The starting design is a nanobody modelled against ribonuclease HI from Leptospiraceae, where it lies across several strands and an adjacent helical stretch.

Target sequence: MRKFTIFCDGASKGNPGPSSIGVAIFEDEEEIHSISERIEDGTNNTAEWAALEAGLIWCLENKASEVKAFLDSELVVKQVKGEYKVKSPHLIEAKRRVISLSSKLDSFKIAHVMREKNKRADKLANLAFSPTTE

Starting nanobody: EVQLVESGGGLVQAGGSLRLSCAASGFTDNNYVVDWYRQAPGKQRVVVASINSAGTALYSNSVKGRFTISRDNAKNTVYLQMNSLKPEDTAVYYCAADKWRLEELTYDLYWGQGTQVTVSS

Co-folded model of the target and the binder:
């Protein structure tokens, strides 16, 4: 019966380009886990979706009953809520996976936060996102 | 008042090692994240290592395998052990502390003054 708050951010160096994700995972005001990973090349939007998916997977693997997710992408938040249409085939698939994961929770909430409030997730994405060459 | 004080910088030959310290004061608990940033001449400040209150460490690819971040909560000090140093590691190194208060959705960010690391070839 665990409740998590997660902050998610995706980064991409181009459209498309090298990409990464950052996820900060909190339980009871403490950041108990962090995700910082390179992912396949994509856009900022594909990285944002990937970050949310990675966070949900970790939470479910760790017995989550409730997840509250924050992103600084208003577009992605509205797309998850069904307020905005997802048109790209790749993102339609990402949405299907996110909906499937979130449906396994007793409660799932997602909200937009200002970029200034999502700096930790941005730092995590940037830690993973660096050129493989000097 | 929260203060962060870096120490341990200096001049070192390529291949050498340095250990940086970040001494924190003014926090009421250990529930904050510490990052090490560096800023090379003419470049923007970038994060190279991060450690949360539980001791989970993360690294940028440019330093992974060579740098180790650690923390001693009893001393309120975070360390950056830098091994196999290269000239491209030359930079001012900053520690920063992030304290997130979820109930208020607020984010407190504190910076140290920086310490110079110079790696000669």
């Amino acid at each position: 019966m665990r409740k998590f708050t997660i902050f998610c951010d995706g980064a991409s160096k181009g459209n498309p380009g090298p990409s990464s994700i950052g996820v900060a995972i909190f339980e009871d005001e403490e950041e108990i886990h962090s995700i910082s990973e390179r992912i396949e090349d994509g856009t900022n939007n594909t990285a944002e979706w990937a970050a949310l998916e990675a966070g949900l997977i970790w939470c479910l693997e760790n017995k989550a009953s409730e997840v509250k997710a924050f992103l600084d992408s208003e577009l992605v938040v509205k797309q998850v809520k069904g307020e905005y249409k997802v048109k790209s085939p790749h993102l339609i698939e990402a949405k299907r996976r996110v909906i499937s994961l979130s449906s396994k929770l007793d409660s799932f909430k997602i909200a937009h936060v200002m970029r200034e409030k999502n700096k930790r997730a941005d730092k995590l994405a940037n830690l993973a996102f660096s050129p493989t060459t000097e | 008042e929260v203060q962060l004080v870096e120490s341990g910088g200096g001049l070192v030959q390529a291949g050498g090692s340095l250990r940086l310290s970040c001494a924190a004061s003014g926090f009421t608990d250990n529930n904050y994240v510490v990052d090490w940033y560096r800023q090379a001449p003419g470049k923007q400040r970038v994060v190279v290592a991060s450690i949360n209150s539980a001791g989970t460490a993360l690294y940028s690819n440019s330093v992974k395998g060579r740098f180790t971040i650690s923390r001693d909560n009893a001393k309120n000090t975070v360390y950056l052990q830098m091994n196999s140093l290269k000239p491209e590691d030359t930079a001012v190194y900053y520690c920063a502390a992030d304290k997130w208060r979820l109930e208020e959705l607020t984010y407190d960010l504190y910076w140290g003054q920086g310490t110079q690391v110079t790696v000669s070839s």

Numbering is sequential along each chain and follows no antibody scheme. All structures and effects on binding are computed by a predictive model rather than measured.

On the helical side, the nanobody's D35 (CDR1) forms salt bridges with target R120 and K123, while its Y37 (framework), D98 and Y107 (both CDR3) also reach K123. On the strands, W100 and L102 of CDR3 rest against target F7 and F26, and CDR2 runs beside the acidic target residues E30 and E31. Each mutant is made from and compared with the template, meaning the best design so far.

The first mutant, D35N with Y107F, is predicted to be harmful. The model cannot place it with confidence, so only the template's contacts offer guidance. Asparagine removes the charge that D35 presents to target R120 and K123, and phenylalanine lacks the hydroxyl with which Y107 hydrogen-bonds to K123. Either loss could be responsible.

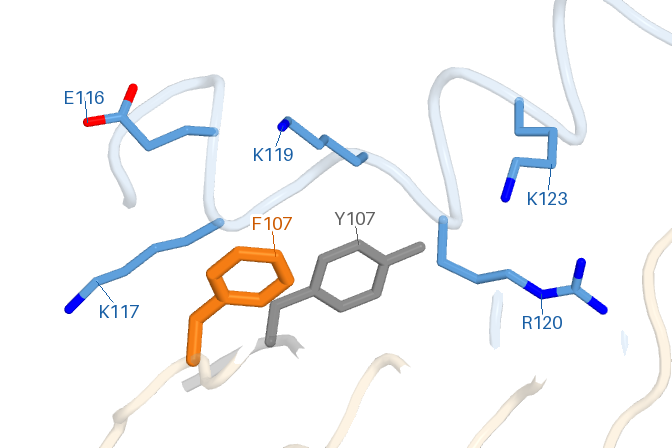
Y107F beside target K119, R120 and K123, with the old side chain in gray, the new one in orange and target residues in blue. These views use one predicted model apiece and draw its polar contacts as dashes; only those that persist from model to model count as bonds in the text.

A54Y with W100T is strongly favored by the calculation and becomes the template. In CDR2, alanine only grazes target E30, whereas tyrosine lies against E30 and I32. In CDR3, threonine keeps tryptophan's contact with target F7 and F26 but no longer reaches K117. The gain could reflect added packing at 54, relief of crowding at 100, or both.

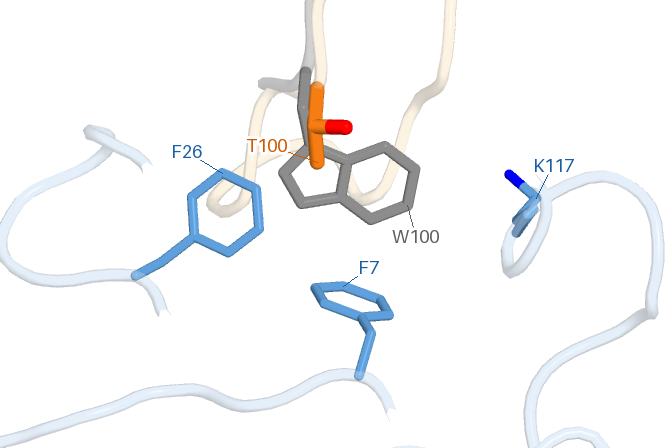
W100T among target F7, F26 and K117.

Combining V33E and N52M is expected to hurt badly, and no reliable pose results. In the template, V33 of CDR1 touches target R120, and N52 of CDR2 hydrogen-bonds to the backbone of target E31. Glutamate might seem a natural partner for arginine, but it also adds charge near the nanobody's own D35, while methionine is longer than asparagine and lacks its amide.

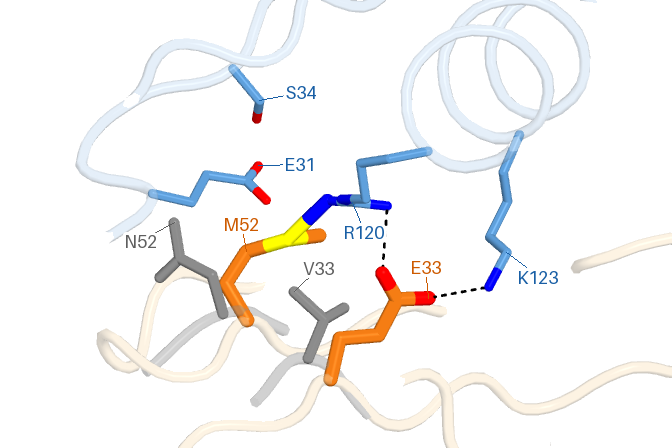
V33E and N52M with target E31, S34, R120 and K123.

L105I is predicted to be harmless but no real help, so the template keeps leucine. Both isomers at this CDR3 position sit against target F7 and F70 and hydrogen-bond through their backbone to K117. Isoleucine adds some packing against K117, apparently to little effect.

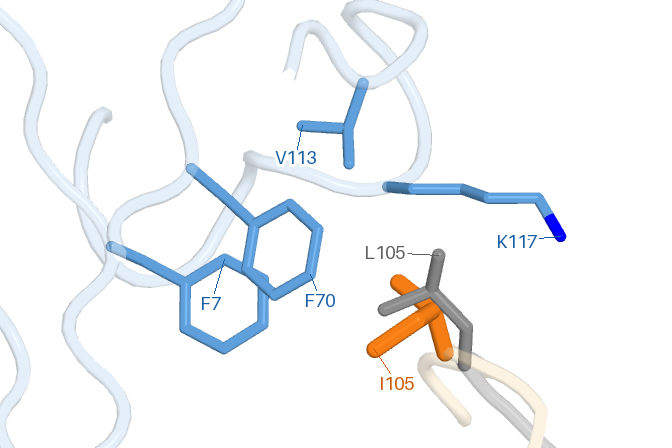
L105I beside target F7, F70, V113 and K117.

The mutant carrying D35Y and N52Q is much less likely to bind, by the model, and its placement is uncertain. Tyrosine puts a bulky neutral ring where aspartate pairs with target R120 and K123. Glutamine retains an amide, but its extra methylene may misalign it with the backbone of target E31. The two effects cannot be separated.

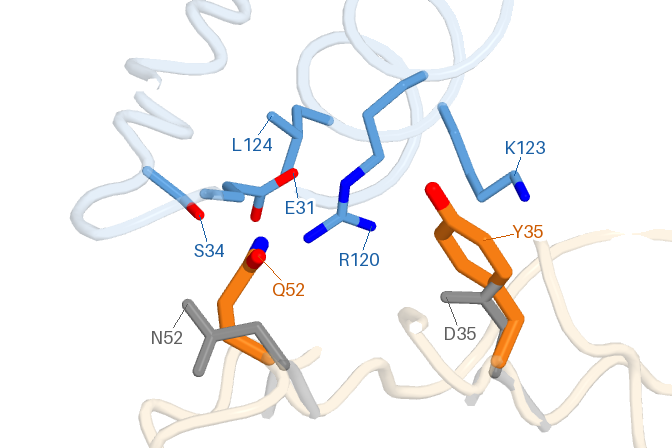
N52Q and D35Y laid onto the template's pose, near target E31, S34, R120 and K123.

S50Q together with L102Y is predicted to diminish binding sharply, leaving no trustworthy complex to inspect. The template's S50, in CDR2, hydrogen-bonds to target R120, and its L102 nestles among target T5, F7, F26 and E29. Both replacements are larger, so crowding at either site is plausible.

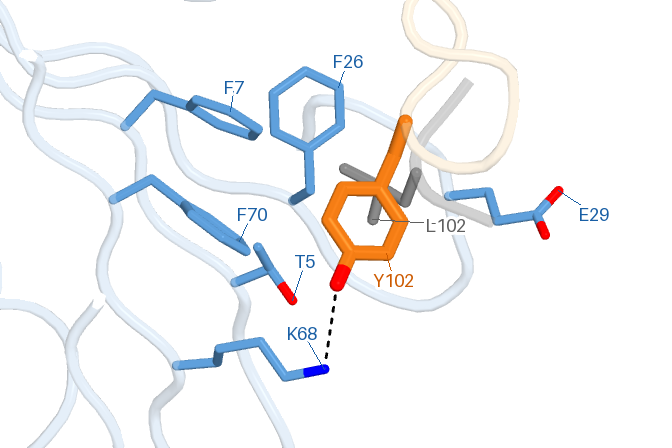
L102Y with target T5, F7, F26 and E29.

The single mutation Y107H is strongly disfavored by the calculation. Tyrosine lies along target K119 and R120 while hydrogen-bonding to K123; with histidine, the model finds no convincing arrangement. The shorter, more polar ring probably cannot both cover the aliphatic stems of these basic residues and reach K123.

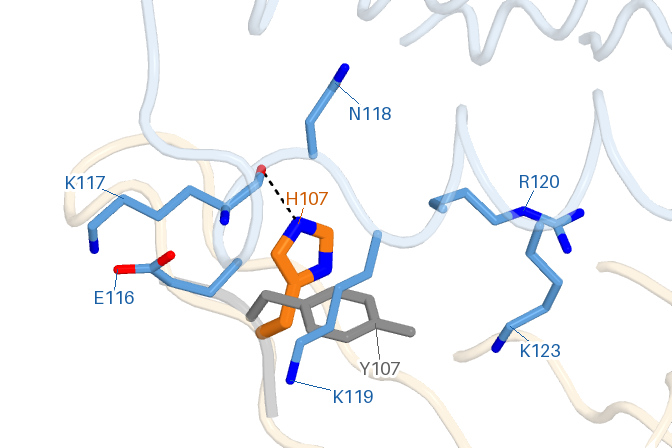
Y107H next to target residues E116 through R120 and K123.

N52T leaves predicted binding about the same and is not carried forward. Threonine gives up the hydrogen bond to the backbone of target E31 and leans against that residue instead. The bond therefore seems dispensable in this template when a compact side chain fills the space.

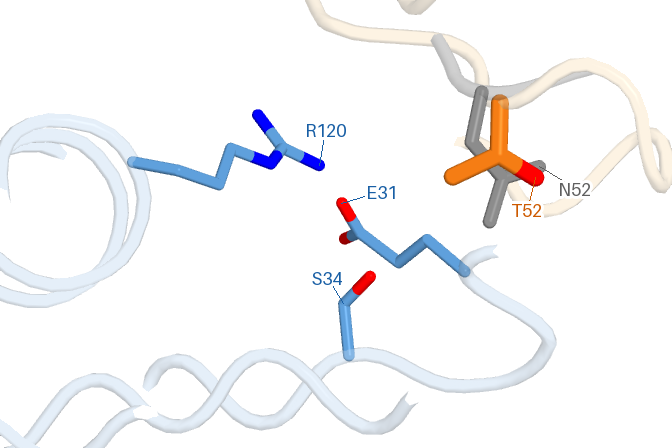
N52T near target E31, S34 and R120.

Y54G is expected neither to help nor to hurt, and the template stands. Glycine loses the ring's packing against target E30 and I32. The nanobody's N31 also loses its hydrogen bond to the backbone of target E29, and its L58 leaves S36, though its N52 gains contact with E31. That the ring is so easily spared suggests that W100T supplies most of the earlier gain.

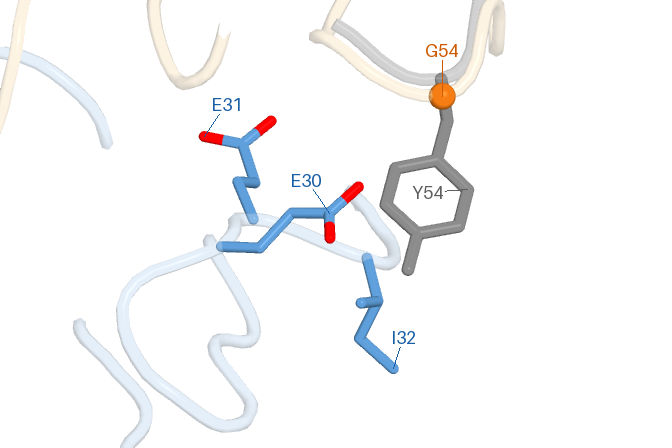
Y54G alongside target E30, E31 and I32.

V33A with L109E is predicted to boost binding, and both mutations enter the template. Alanine still touches target R120. In CDR3, leucine scarcely reaches target K123, whereas glutamate forms salt bridges with K119 and K123. Elsewhere, the nanobody's N52 and L58 pick up contacts with target S34, and its Y37 loses the hydrogen bond to K123. Charge pairing is an attractive explanation, but the smaller residue at 33 may also let CDR2 settle closer.

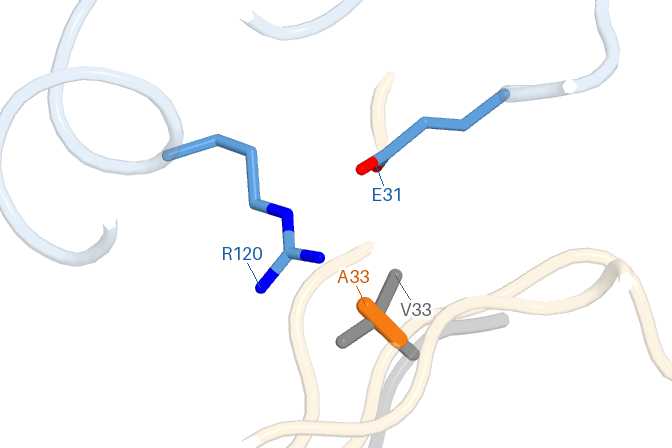
V33A with target E31 and R120.

L58Q combined with L102Q is disfavored by the calculation. In CDR2, Q58 gains hydrogen bonds to target S34, while in CDR3, Q102 bonds to target T5 but loses leucine's contact with F26. The nanobody's D98 also loses a salt bridge to target R120, and its N52 the bond to S34. The new polar contacts apparently fail to repay these losses.

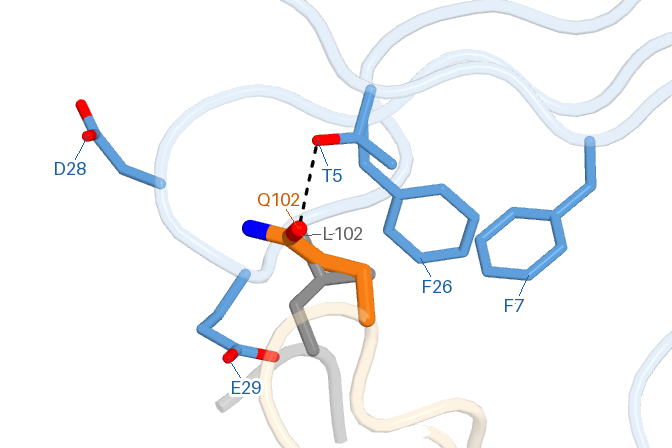
L102Q among target T5, F7, F26 and E29.

With A33T and Y54S, the nanobody is about as likely to bind as before, by the model, so the template is unchanged. Threonine maintains the contact with target R120, while serine only brushes E30 and gives up tyrosine's packing on I32. The nanobody's S53 gains a hydrogen bond to target E30, but its N52 and L58 disengage from S34.

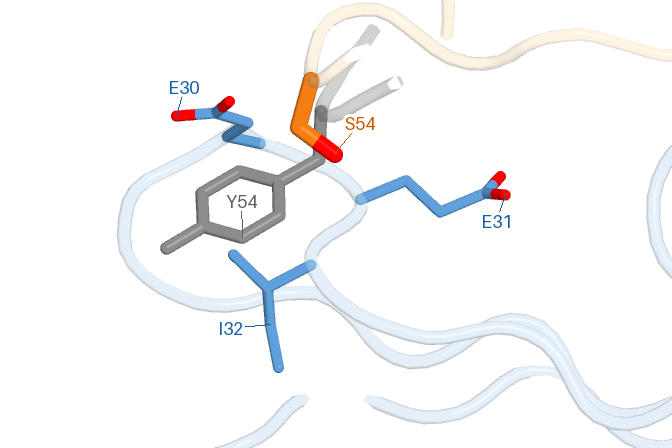
Y54S beside target E30, E31 and I32.

D98W with Y107K is predicted to diminish binding severely, and the mutant has no dependable pose. The template's D98 forms salt bridges with target R120 and K123, which tryptophan cannot replace. Lysine removes the ring of Y107 and adds positive charge beside an already basic patch. Either mutation could account for the result.

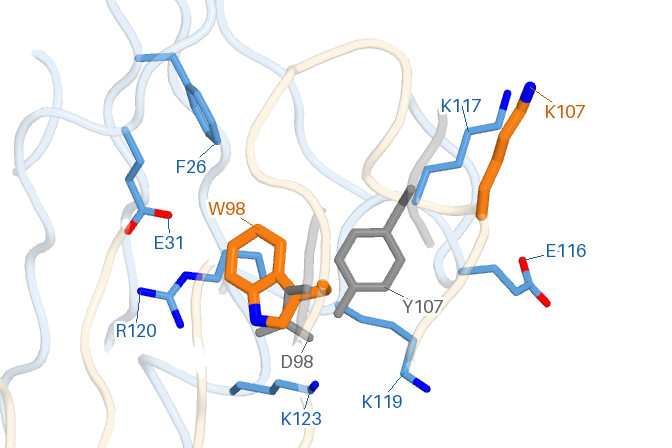
Y107K and D98W laid onto the template's pose, near target K117, K119, R120 and K123.

Y54S on its own is predicted to be helpful and is carried forward. Where tyrosine rests against target E30 and I32, serine hydrogen-bonds to the backbone of E31 and I32 while still touching I32, and the nanobody's neighbouring S53 also bonds to the E31 backbone. A small hydroxyl side chain seems well suited to approaching this strand. The earlier mutant with A33T and Y54S differs only in having threonine at 33, which suggests that extra bulk there prevents the close fit.

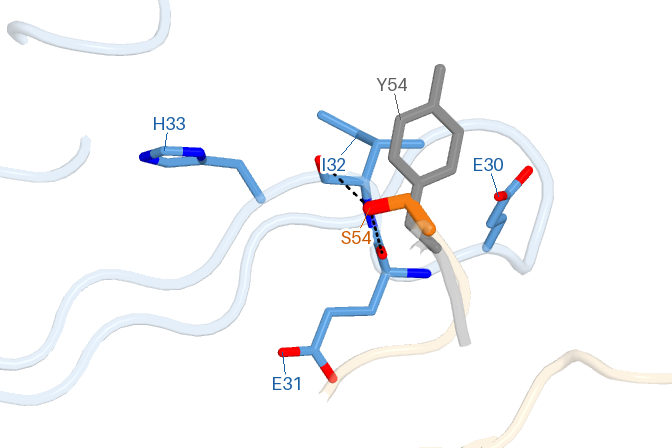
Y54S with target E30, E31, I32 and H33.

T100F is expected to hurt considerably. Phenylalanine meets the same target residues as threonine, F7 and F26, but contacts shift elsewhere: the nanobody's A33 and D98 lose packing against target R120, and its framework residue V47 parts from N126. An aromatic ring looks like a match for this aromatic patch, yet its bulk may push the nanobody out of position on the helical side.

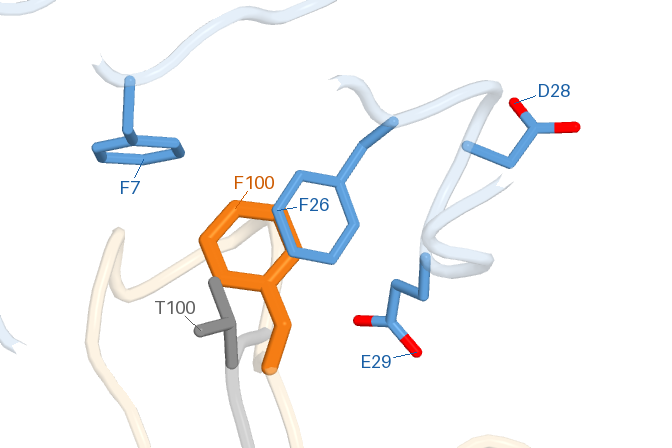
T100F near target F7, F26, D28 and E29.

N52Y makes the nanobody far less likely to bind, by the model. Tyrosine still touches target E31 but lacks asparagine's hydrogen bonds to the E31 backbone and to S34. The nanobody's S53 and S54 lose their bonds to that backbone too. Since threonine is tolerated here in an earlier template, the likely problem is a large ring that dislodges its neighbours.

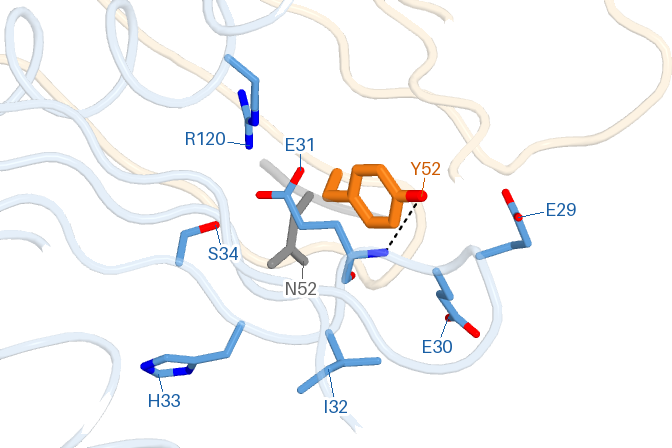
N52Y alongside target residues E29 through S34 and R120.

S53N paired with E109K is predicted to be very harmful. Asparagine preserves the bond to the backbone of target E31 and adds contact with E30, although the nanobody's S54 loses its own bond to E31. Lysine abolishes the salt bridges to target K119 and K123 and brings a positive charge close to K123. The charge reversal is the more obvious suspect, but it is not tested alone.

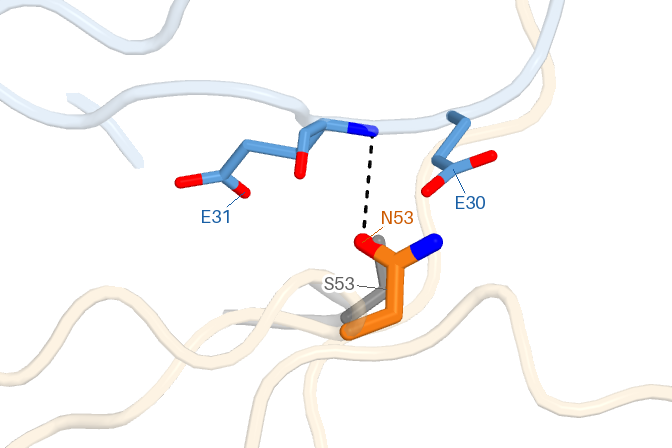
S53N with target E30 and E31.

T100L is predicted to diminish binding, so threonine stays. Leucine touches target F7 and F26 just as threonine does, and the contacts do not explain the difference. The result does fit a preference for small size, since leucine costs less than phenylalanine and the earlier removal of tryptophan accompanies a large gain.

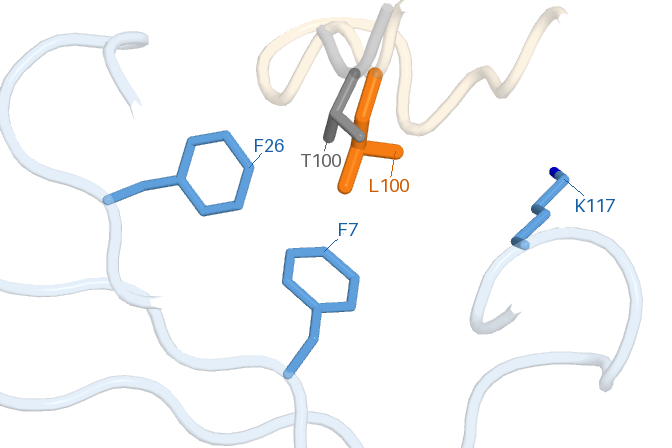
T100L beside target F7, F26 and K117.

The best design overall is the template produced by the single Y54S mutation. It differs from the start by V33A, A54S, W100T and L109E, is much more likely to bind by the model, and has a confidently predicted interface.

Final nanobody: EVQLVESGGGLVQAGGSLRLSCAASGFTDNNYAVDWYRQAPGKQRVVVASINSSGTALYSNSVKGRFTISRDNAKNTVYLQMNSLKPEDTAVYYCAADKTRLEELTYDEYWGQGTQVTVSS

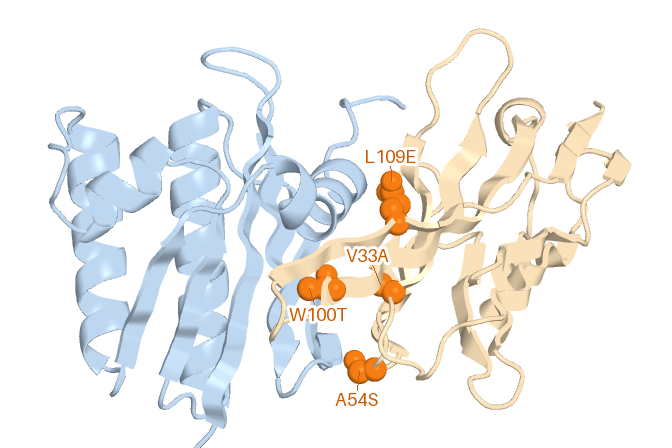
The whole final complex, with the target in pale blue, the nanobody in pale orange and side chains that differ from the start as orange spheres.

The predictions favor a binder that matches three surfaces of this target. The basic helical patch of K119, R120 and K123 is best met by acidic side chains at nanobody positions 35, 98 and 109, with tyrosine at 107 and a small alanine at 33. The aromatic patch of target F7, F26 and F70 suits modest, nonaromatic partners: threonine at 100, leucine at 102, and leucine or isoleucine at 105. The target strand from E30 to S34 favors compact polar residues in CDR2, with asparagine at 52 and serines at 53 and 54 bonding to its backbone. The clearest things to avoid, each disfavored as a single mutation, are bulky residues at 52 or 100 and histidine at 107. Removing or reversing the negative charges that face the helical patch also looks costly, although that evidence comes entirely from paired mutations.